# Designing a minibinder against a Gordonia COQ10 START domain protein

The target is the coenzyme Q-binding protein COQ10 START domain-containing protein from Gordonia.

Target sequence: MIHEKYQLAVPAAPEVALAILKDVEGMDAWLRPHLPRWPKITASTWVVERTDDGDPLLVAAKTSALGISDETLTAYRWTPDGVTTTLRSSRVLRSSQSTYAIEETAAGTSLMRVEVSADVKIRLPRILERRMESVQRDFATALQRAFVAEAERRRRR

Starting binder: HHHHFFFPHFFFLARAIVLLEVLADDDDEDPSEFVRELRRIARALPRAARRGDDEEPDRLEDRFARVVERAREEGDEEAEELLGRFVDA

Predicted structure:
Amino acid sequence: MIHEKYQLAVPAAPEVALAILKDVEGMDAWLRPHLPRWPKITASTWVVERTDDGDPLLVAAKTSALGISDETLTAYRWTPDGVTTTLRSSRVLRSSQSTYAIEETAAGTSLMRVEVSADVKIRLPRILERRMESVQRDFATALQRAFVAEAERRRRR
Amino acid sequence: HHHHFFFPHFFFLARAIVLLEVLADDDDEDPSEFVRELRRIARALPRAARRGDDEEPDRLEDRFARVVERAREEGDEEAEELLGRFVDA
């Protein structure tokens, strides 16, 4: 069982941070410049079902690298200040849940708290799990930079 | 500052990257033909990428994908066991 917590300072109002989270189909575009060039990653995300207000309720994604792909299906539950996501299916994860909570820290800035839990289908040897952790940390850094960059871009509009 | 970050999409991707590194480091003397080819590509890909030529890394990745597909179509047990261990093929 994996359980992780982190937080991210967002240089935009809570409404902007929430809008980025709701724009699930745009994530592939704003994340891509921050991903490594090799191996080449292709990803597509689409909304299968929306709430009456038009927010994503059920989201599908296909991520591919090296001719290998995973397809995920994730349920979203929105609150005024965040979202809880629940993984419905994946080739590599048995289960996963994430909670995003956004609060204003000053006029025009926010703090986003993230909590993630997961259970993997197949465990790797400890040495490879350490390498997995290092790779995931690099991606986490990239995602945080990408989110901040997108928040800054939207703030300018 | 030693937090472990996790997203479902990044978990799969991290598995694929670690698979590539394991293949490049593999010294098994008698691999199947498919695993041998995957290993060869995994060793070549970082070198091609460091040279800054976009065409060769793309060709190597395409060939890797084709070898994976053929291994699955032919039912090569060694390749399928390796892939399944990382990405639940």

None of these binders has been made or tested; their structures and binding effects are all predictions.

## Variant 1: F11Y, F12Y, F64L

Binder Phe11 touches target Val92, Leu93, Val120, Met132 and Gln136. Binder Phe12 lies against target Thr63, Ser64, Ile68 through Asp70, and Val92, while binder Phe64 meets target Leu66.

With these substitutions, the binder is expected to bind far less tightly. No reliable pose emerges. The added hydroxyls may crowd the interface, but the cause cannot be isolated. The starting design remains the incumbent, the best so far.

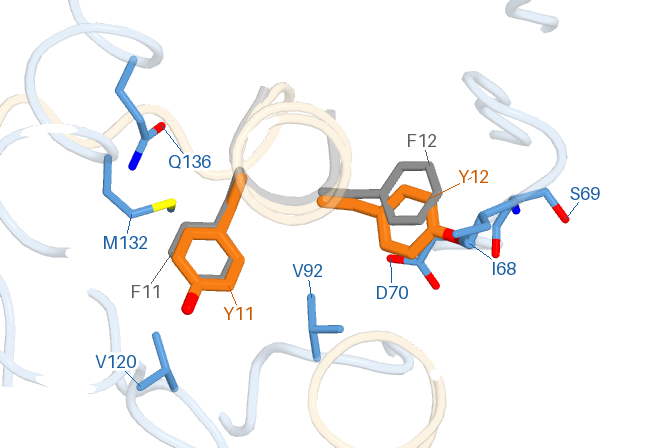
F11Y and F12Y near target Asp70, Val92 and Met132, with old side chains gray, new ones orange and target residues blue. Throughout, dashed lines are the polar contacts of just the one model drawn; the description keeps to bonds found in a majority of the models.

## Variant 2: F86W

Binder Phe86, in helix 4, rests on target Leu124.

The status of F86W is lower predicted affinity than the incumbent's. Tryptophan adds target Leu128, but the binder's Phe6 shifts away from target Leu93, Val116 and Ala118. The larger ring may disturb how the binder sits, and Phe86 stays.

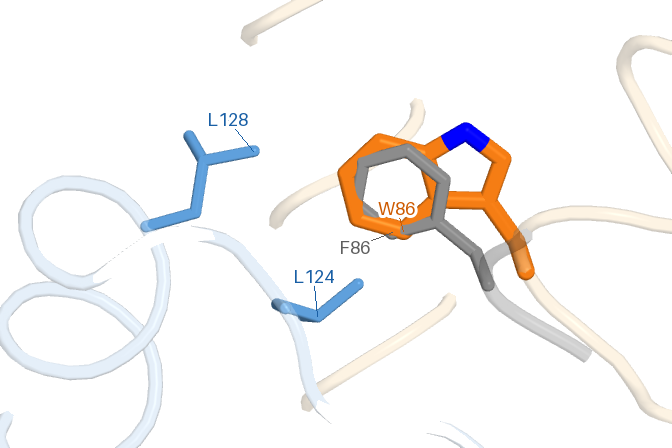
F86W with target Leu124 and Leu128.

## Variant 3: F5L, F6W, E61P

Binder loop residues Phe5 and Phe6 cover mostly nonpolar target residues, including Leu143 and Val116 respectively. Binder Glu61, in helix 3, touches target Pro39 and hydrogen-bonds to the backbone of target Lys40.

Think of this set as a large downgrade to predicted binding. The complex has no dependable pose. Proline cannot supply that hydrogen bond and tends to break helices, making it a plausible but unproven cause. Nothing carries forward.

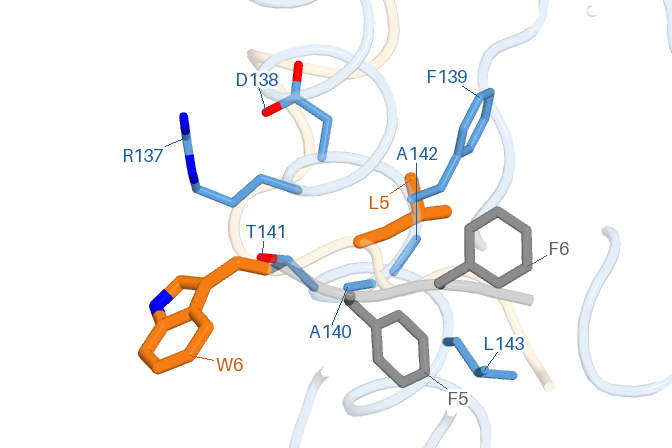
F5L and F6W near target Arg137 through Leu143, with the variant laid onto the earlier design's pose.

## Variant 4: D88P

Binder Asp88, in the terminal loop, touches target Arg91 and forms a salt bridge with target Lys121.

The takeaway for D88P is that predicted binding improves. Proline gives up the bridge, keeps target Arg91 and adds target Ile122. A rigid, nonpolar ring probably offers more here than a charge pair on a flexible tail. This variant becomes the incumbent.

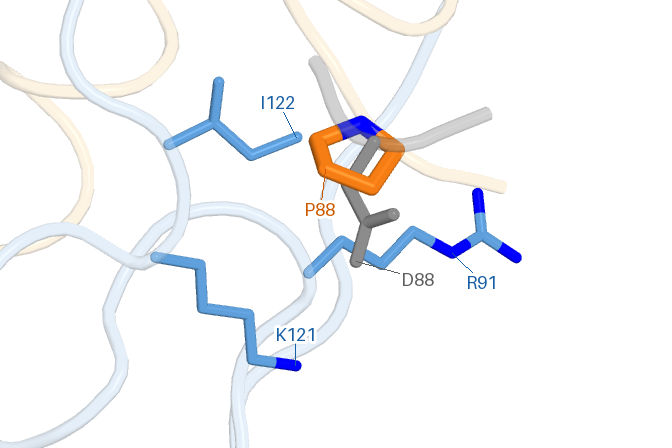
D88P with target Arg91, Lys121 and Ile122.

## Variant 5: A16L, A49V, E61Q

Binder Ala16, in helix 1, only grazes target Ala65, Leu66 and Ile68. Binder Ala49 touches target Trp38, and binder Glu61 meets target Trp38 through Lys40, plus Leu66.

Predicted binding after these substitutions is better than the incumbent's. Binder Leu16 now packs against target Ala65 and Ile68, Val49 stays on target Trp38, and Gln61 keeps the hydrogen bond to target Lys40's backbone. Fuller nonpolar packing may explain the gain, though no substitution is tested alone. All three carry forward.

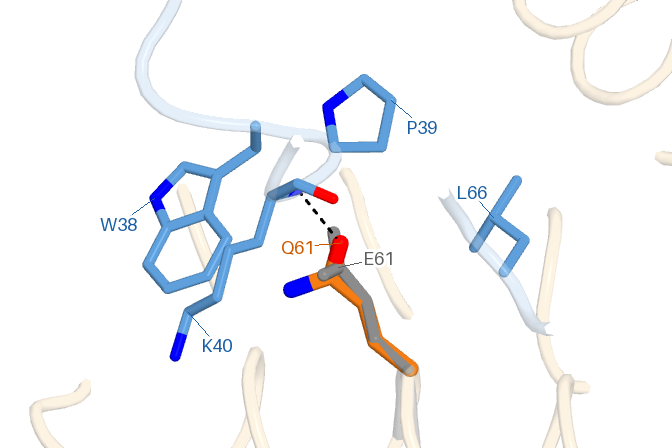
E61Q with target Trp38, Pro39, Lys40 and Leu66.

## Variant 6: H3L, P46I, R85Q

Binder His3 touches target Tyr6. Binder Pro46 has no persistent contact, and binder Arg85 brushes target Ile122 and Leu124.

With this trio, the binder is expected to bind about as tightly. Binder Leu3 makes a backbone hydrogen bond to target Gln144, while the other positions remain peripheral, which probably explains the tolerance. The incumbent stands.

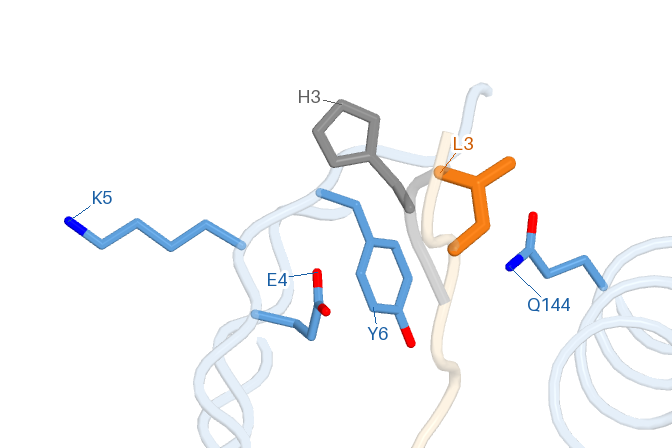
H3L with target Glu4, Lys5, Tyr6 and Gln144.

## Variant 7: H3F, F12H, L13I

Binder His3 touches target Tyr6, and binder Phe12 covers target Thr63, Ile68 through Asp70, and Val92. Binder Leu13 sits against target Ile41, Thr63 and Phe139.

The status here is diminished predicted affinity. Binder Phe3 adds target Ala140 and Leu143, His12 hydrogen-bonds to target Thr63 and nearby backbone, and Ile13 trades target Thr63 for Ser64 and Ala65. The new bonds may not repay the cost of stripping water from histidine, though isoleucine's different shape could also matter. The set is dropped.

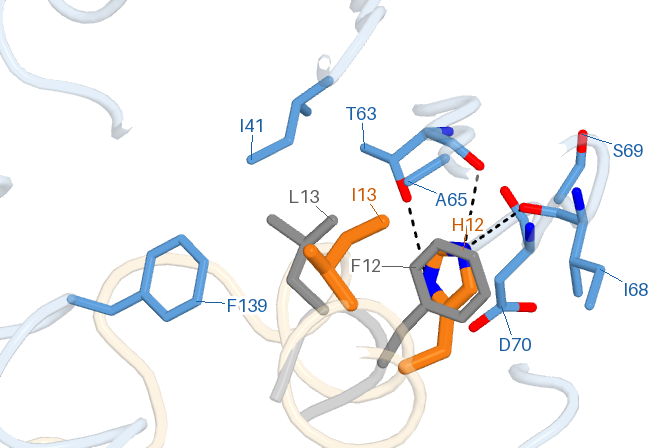
F12H and L13I near target Ile41, Thr63, Ile68, Asp70 and Phe139.

## Variant 8: P8Q, F12T, L16V

Binder Pro8 lies on target Leu87 and Leu93, Phe12 spans the patch from target Thr63 to Val92, and Leu16 meets target Ala65 and Ile68.

Think of these substitutions as a major downgrade in modelled binding. Binder Gln8 exchanges its leucine partners for a hydrogen bond to target Ser96. Binder Thr12 bonds to target Asp70 but covers much less, and Val16 moves to target Leu66 and Ile68. Binder His9 also loses its hold on target Thr63. Lost packing likely outweighs the new bonds, and the incumbent stays.

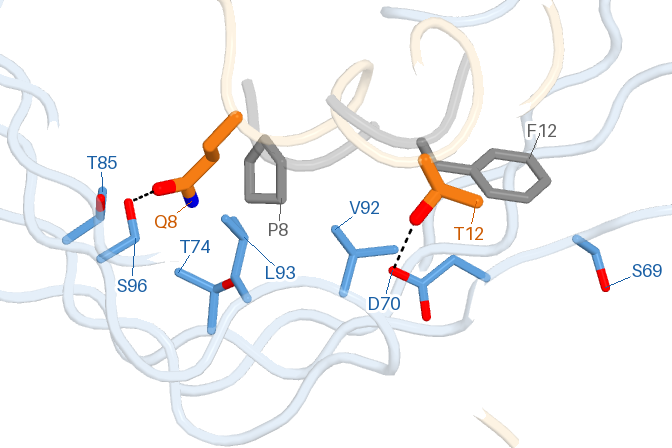
P8Q and F12T near target Asp70, Val92, Leu93 and Ser96.

## Variant 9: H3T, R15F, E21D

Binder His3 touches target Tyr6. Binder Arg15 lies along target Val92, Leu124 and Met132 and hydrogen-bonds to target Ile122's backbone. Binder Glu21 both packs and forms a salt bridge with target Arg131.

The takeaway is that predicted binding deteriorates. Binder Thr3 loses contact, Phe15 keeps the packing without the hydrogen bond, and the shorter Asp21 retains only the bridge. Arginine's long stem and polar tip may suit this site better than a plain ring, but its share of the loss is unknown. None is kept.

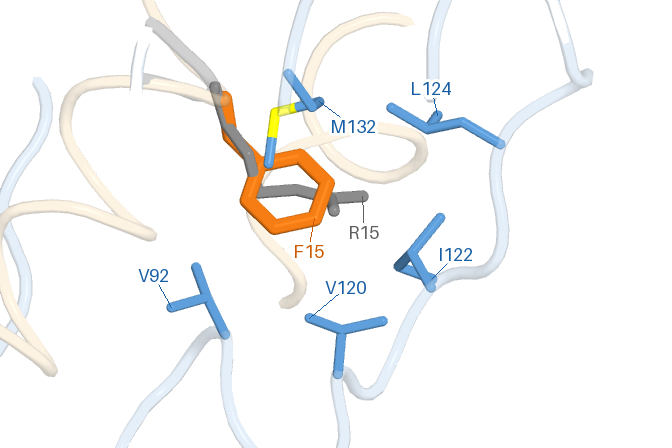
R15F with target Val92, Val120, Ile122, Leu124 and Met132.

## Variant 10: H3F, A14G, V18L

Binder His3 meets target Tyr6, Ala14 touches target Met132 and Val135, and Val18 sits on target Leu128, Arg131 and Met132.

Computed binding after these substitutions is on par with the incumbent's. Binder Phe3 and Gly14 only skim the target, while Leu18 keeps valine's partners, suggesting that either side chain fits. The incumbent is unchanged.

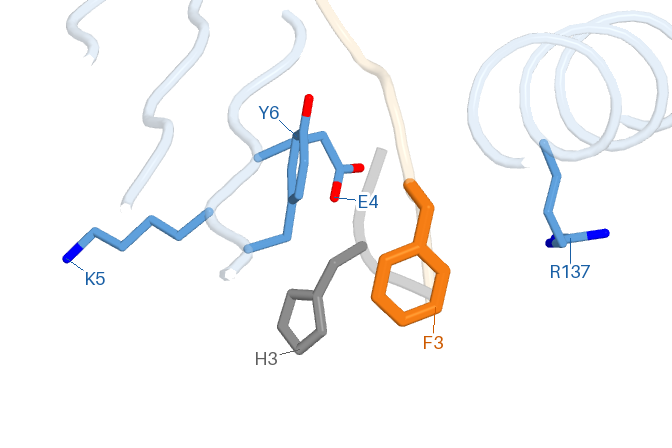
H3F with target Glu4, Lys5, Tyr6 and Arg137.

## Variant 11: A14G

This substitution alone removes the binder methyl group facing target Met132 and Val135.

With A14G, the binder is expected to bind about as tightly. Glycine makes little contact, but the backbone of binder Phe10 gains a hydrogen bond to target Gln136. The methyl seems dispensable, though Ala14 stays in the incumbent.

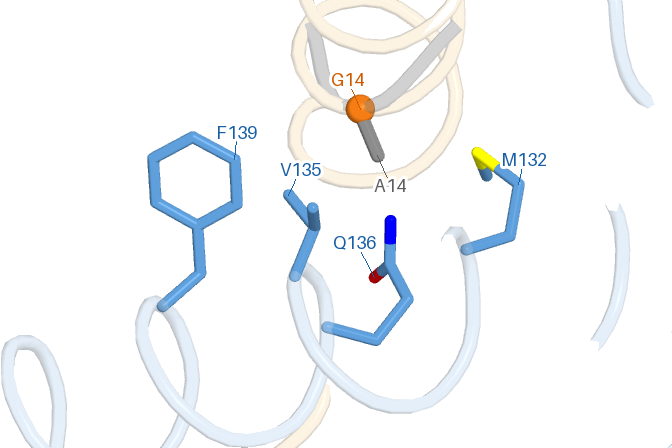
A14G with target Met132, Val135, Gln136 and Phe139.

## Variant 12: H3L

Binder His3, which touches target Tyr6, is now changed by itself.

The status of H3L is predicted affinity retained. Leucine just brushes target Tyr6 and Ala140, so this loop position probably contributes little. His3 remains.

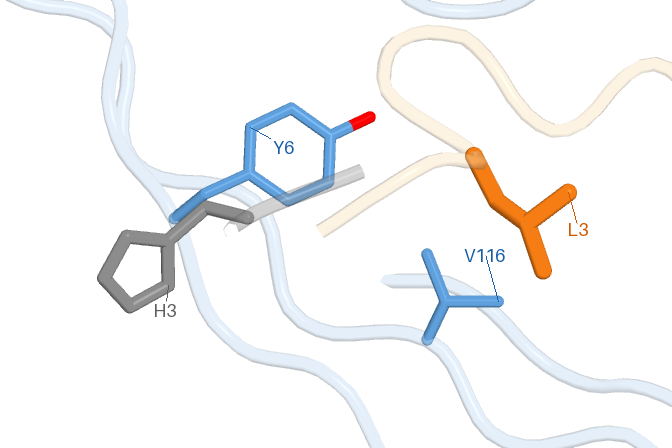
H3L near target Tyr6 and Val116, with the old binder laid onto the new pose.

## Variant 13: H9G, L13F, F64L

Binder His9 packs against target Ala61, Thr63 and Thr72, hydrogen-bonding to Thr63. Binder Leu13 meets target Ile41, Thr63 and Phe139, and binder Phe64 touches target Leu66.

Think of this combination as a steep downgrade to predicted binding. Binder Gly9 loses the bond and nearly all its packing, Phe13 extends to target Ser64 and Ala65, and Leu64 keeps target Leu66. A cavity at binder position 9 or crowding at 13 could be responsible. F64L also appears in variant 1, so it cannot be cleared. The set is discarded.

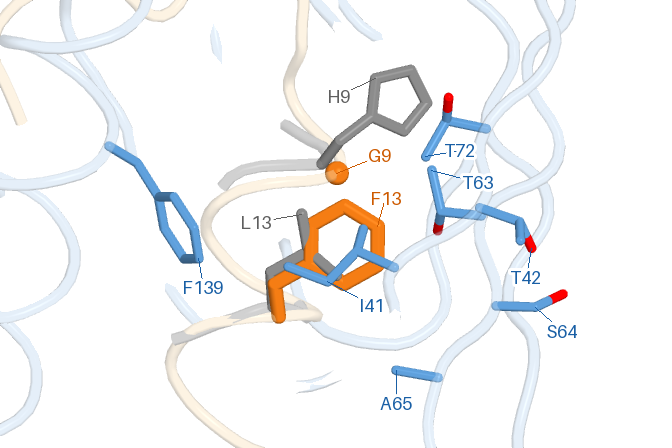
H9G and L13F near target Ile41, Thr63, Thr72 and Phe139.

## Variant 14: A14G, I17V, P31G

Binder Ala14 touches target Met132 and Val135, and binder Ile17 meets target Val135 and Phe139. Binder Pro31 makes no lasting contact.

The takeaway is that predicted binding holds steady. Binder Gly14 skims the surface, Val17 swaps target Phe139 for Pro39, and Gly31 stays clear. Valine apparently preserves enough nonpolar contact. The incumbent stands.

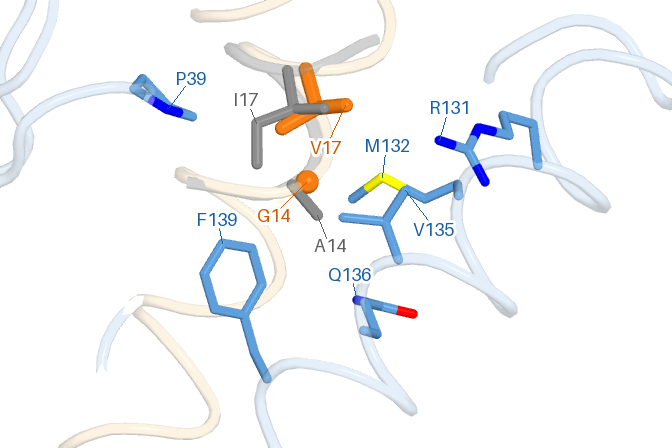
A14G and I17V near target Pro39, Met132, Val135 and Phe139.

## Variant 15: F11N, V18L, L20V

In the incumbent, binder Phe11 contacts target Ile2, Leu93, Ala118, Val120 and Gln136. Binder Val18 meets target Leu128, Arg131 and Met132, and binder Leu20 touches target Leu66.

Modelled binding after these substitutions is better than the incumbent's. Binder Asn11 hydrogen-bonds to target Gln136 while touching target Val92 and Leu93. Binder Leu18 keeps the same partners, and Val20 joins Ile17 on target Trp38. Pairing amides and covering the tryptophan may both help; V18L brought no evident gain in variant 10. All three enter the new incumbent.

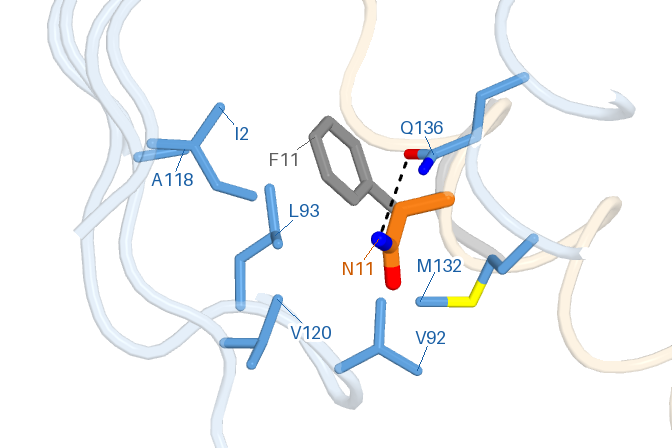
F11N near target Val92, Leu93, Val120 and Gln136.

## Variant 16: H3L

In this background, binder His3 only grazes target Glu4 and Tyr6.

With H3L, the binder is expected to bind much as before. Leucine lightly touches target Tyr100 instead, consistent with a mobile terminus. The substitution is not kept.

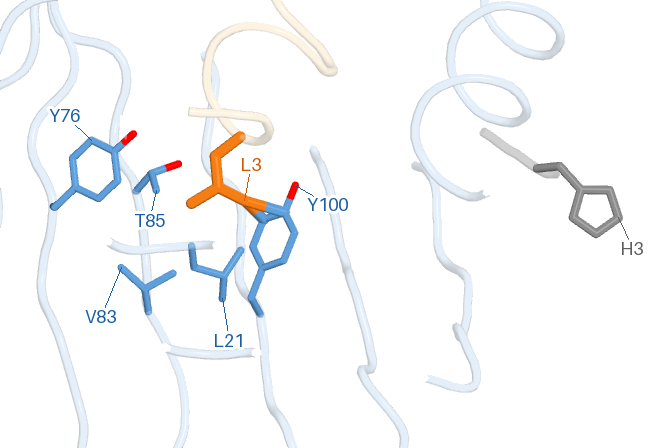
H3L near target Tyr76 and Tyr100, with the old binder laid onto the new pose.

## Variant 17: F6A

Binder Phe6 packs against target Tyr6, Val116 and Leu143.

The status of F6A is essentially unchanged predicted affinity. Alanine scarcely reaches target Leu143, while binder His4 gains a backbone hydrogen bond to target Tyr100. The loop may rearrange to compensate, so an apparently well-packed ring need not be essential. The incumbent keeps Phe6.

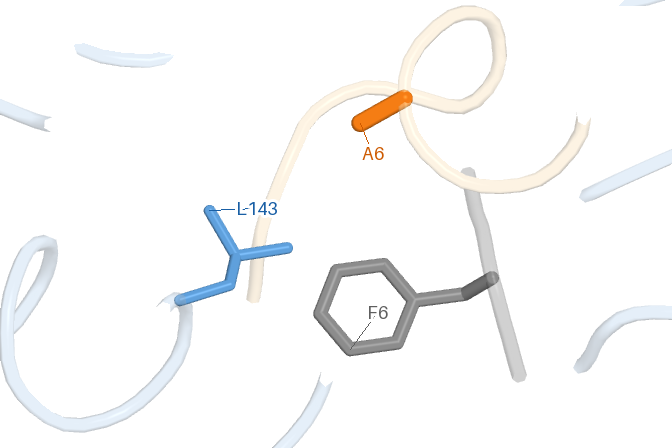
F6A beside target Leu143, with the old binder laid onto the new pose.

## The best design

Variant 15 is the best overall, carrying F11N, A16L, V18L, L20V, A49V, E61Q and D88P. It is predicted to bind far better than the starting design, with a confidently modelled interface.

Final binder: HHHHFFFPHFNFLARLILLVEVLADDDDEDPSEFVRELRRIARALPRAVRRGDDEEPDRLQDRFARVVERAREEGDEEAEELLGRFVPA

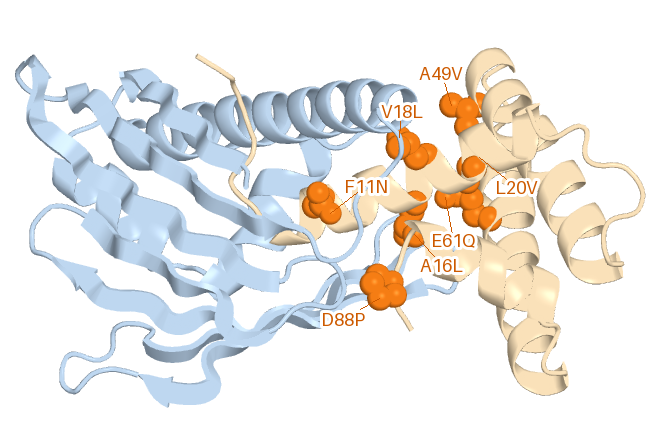
The final complex, with the target pale blue, the binder pale orange and side chains that differ from the start as orange spheres.

## What this target wants

The predictions favor an interface carried by binder helix 1, though most evidence comes from grouped substitutions. Its nonpolar contacts include Pro8 on target Leu87 and Leu93, Phe10 and Leu13 on target Phe139, Phe12 and Leu16 on target Ile68, and Leu18 on target Met132. Aliphatic side chains at binder positions 17, 20 and 49 cover target Trp38.

The favored polar groups have specific partners: binder His9 with target Thr63, Asn11 with target Gln136, Arg15 with target Ile122's backbone, Glu21 with target Arg131, and Gln61 with target Lys40's backbone. Proline at binder position 88, beside target Ile122, is the only substitution predicted to improve binding by itself.

The predictions argue against tryptophan at binder position 86. Less conclusively, they disfavor replacing binder His9, Phe12, Leu13, Arg15 or Phe64, or placing proline at 61. Binder position 3 appears permissive, and positions 6 and 14 tolerate smaller residues without a predicted gain.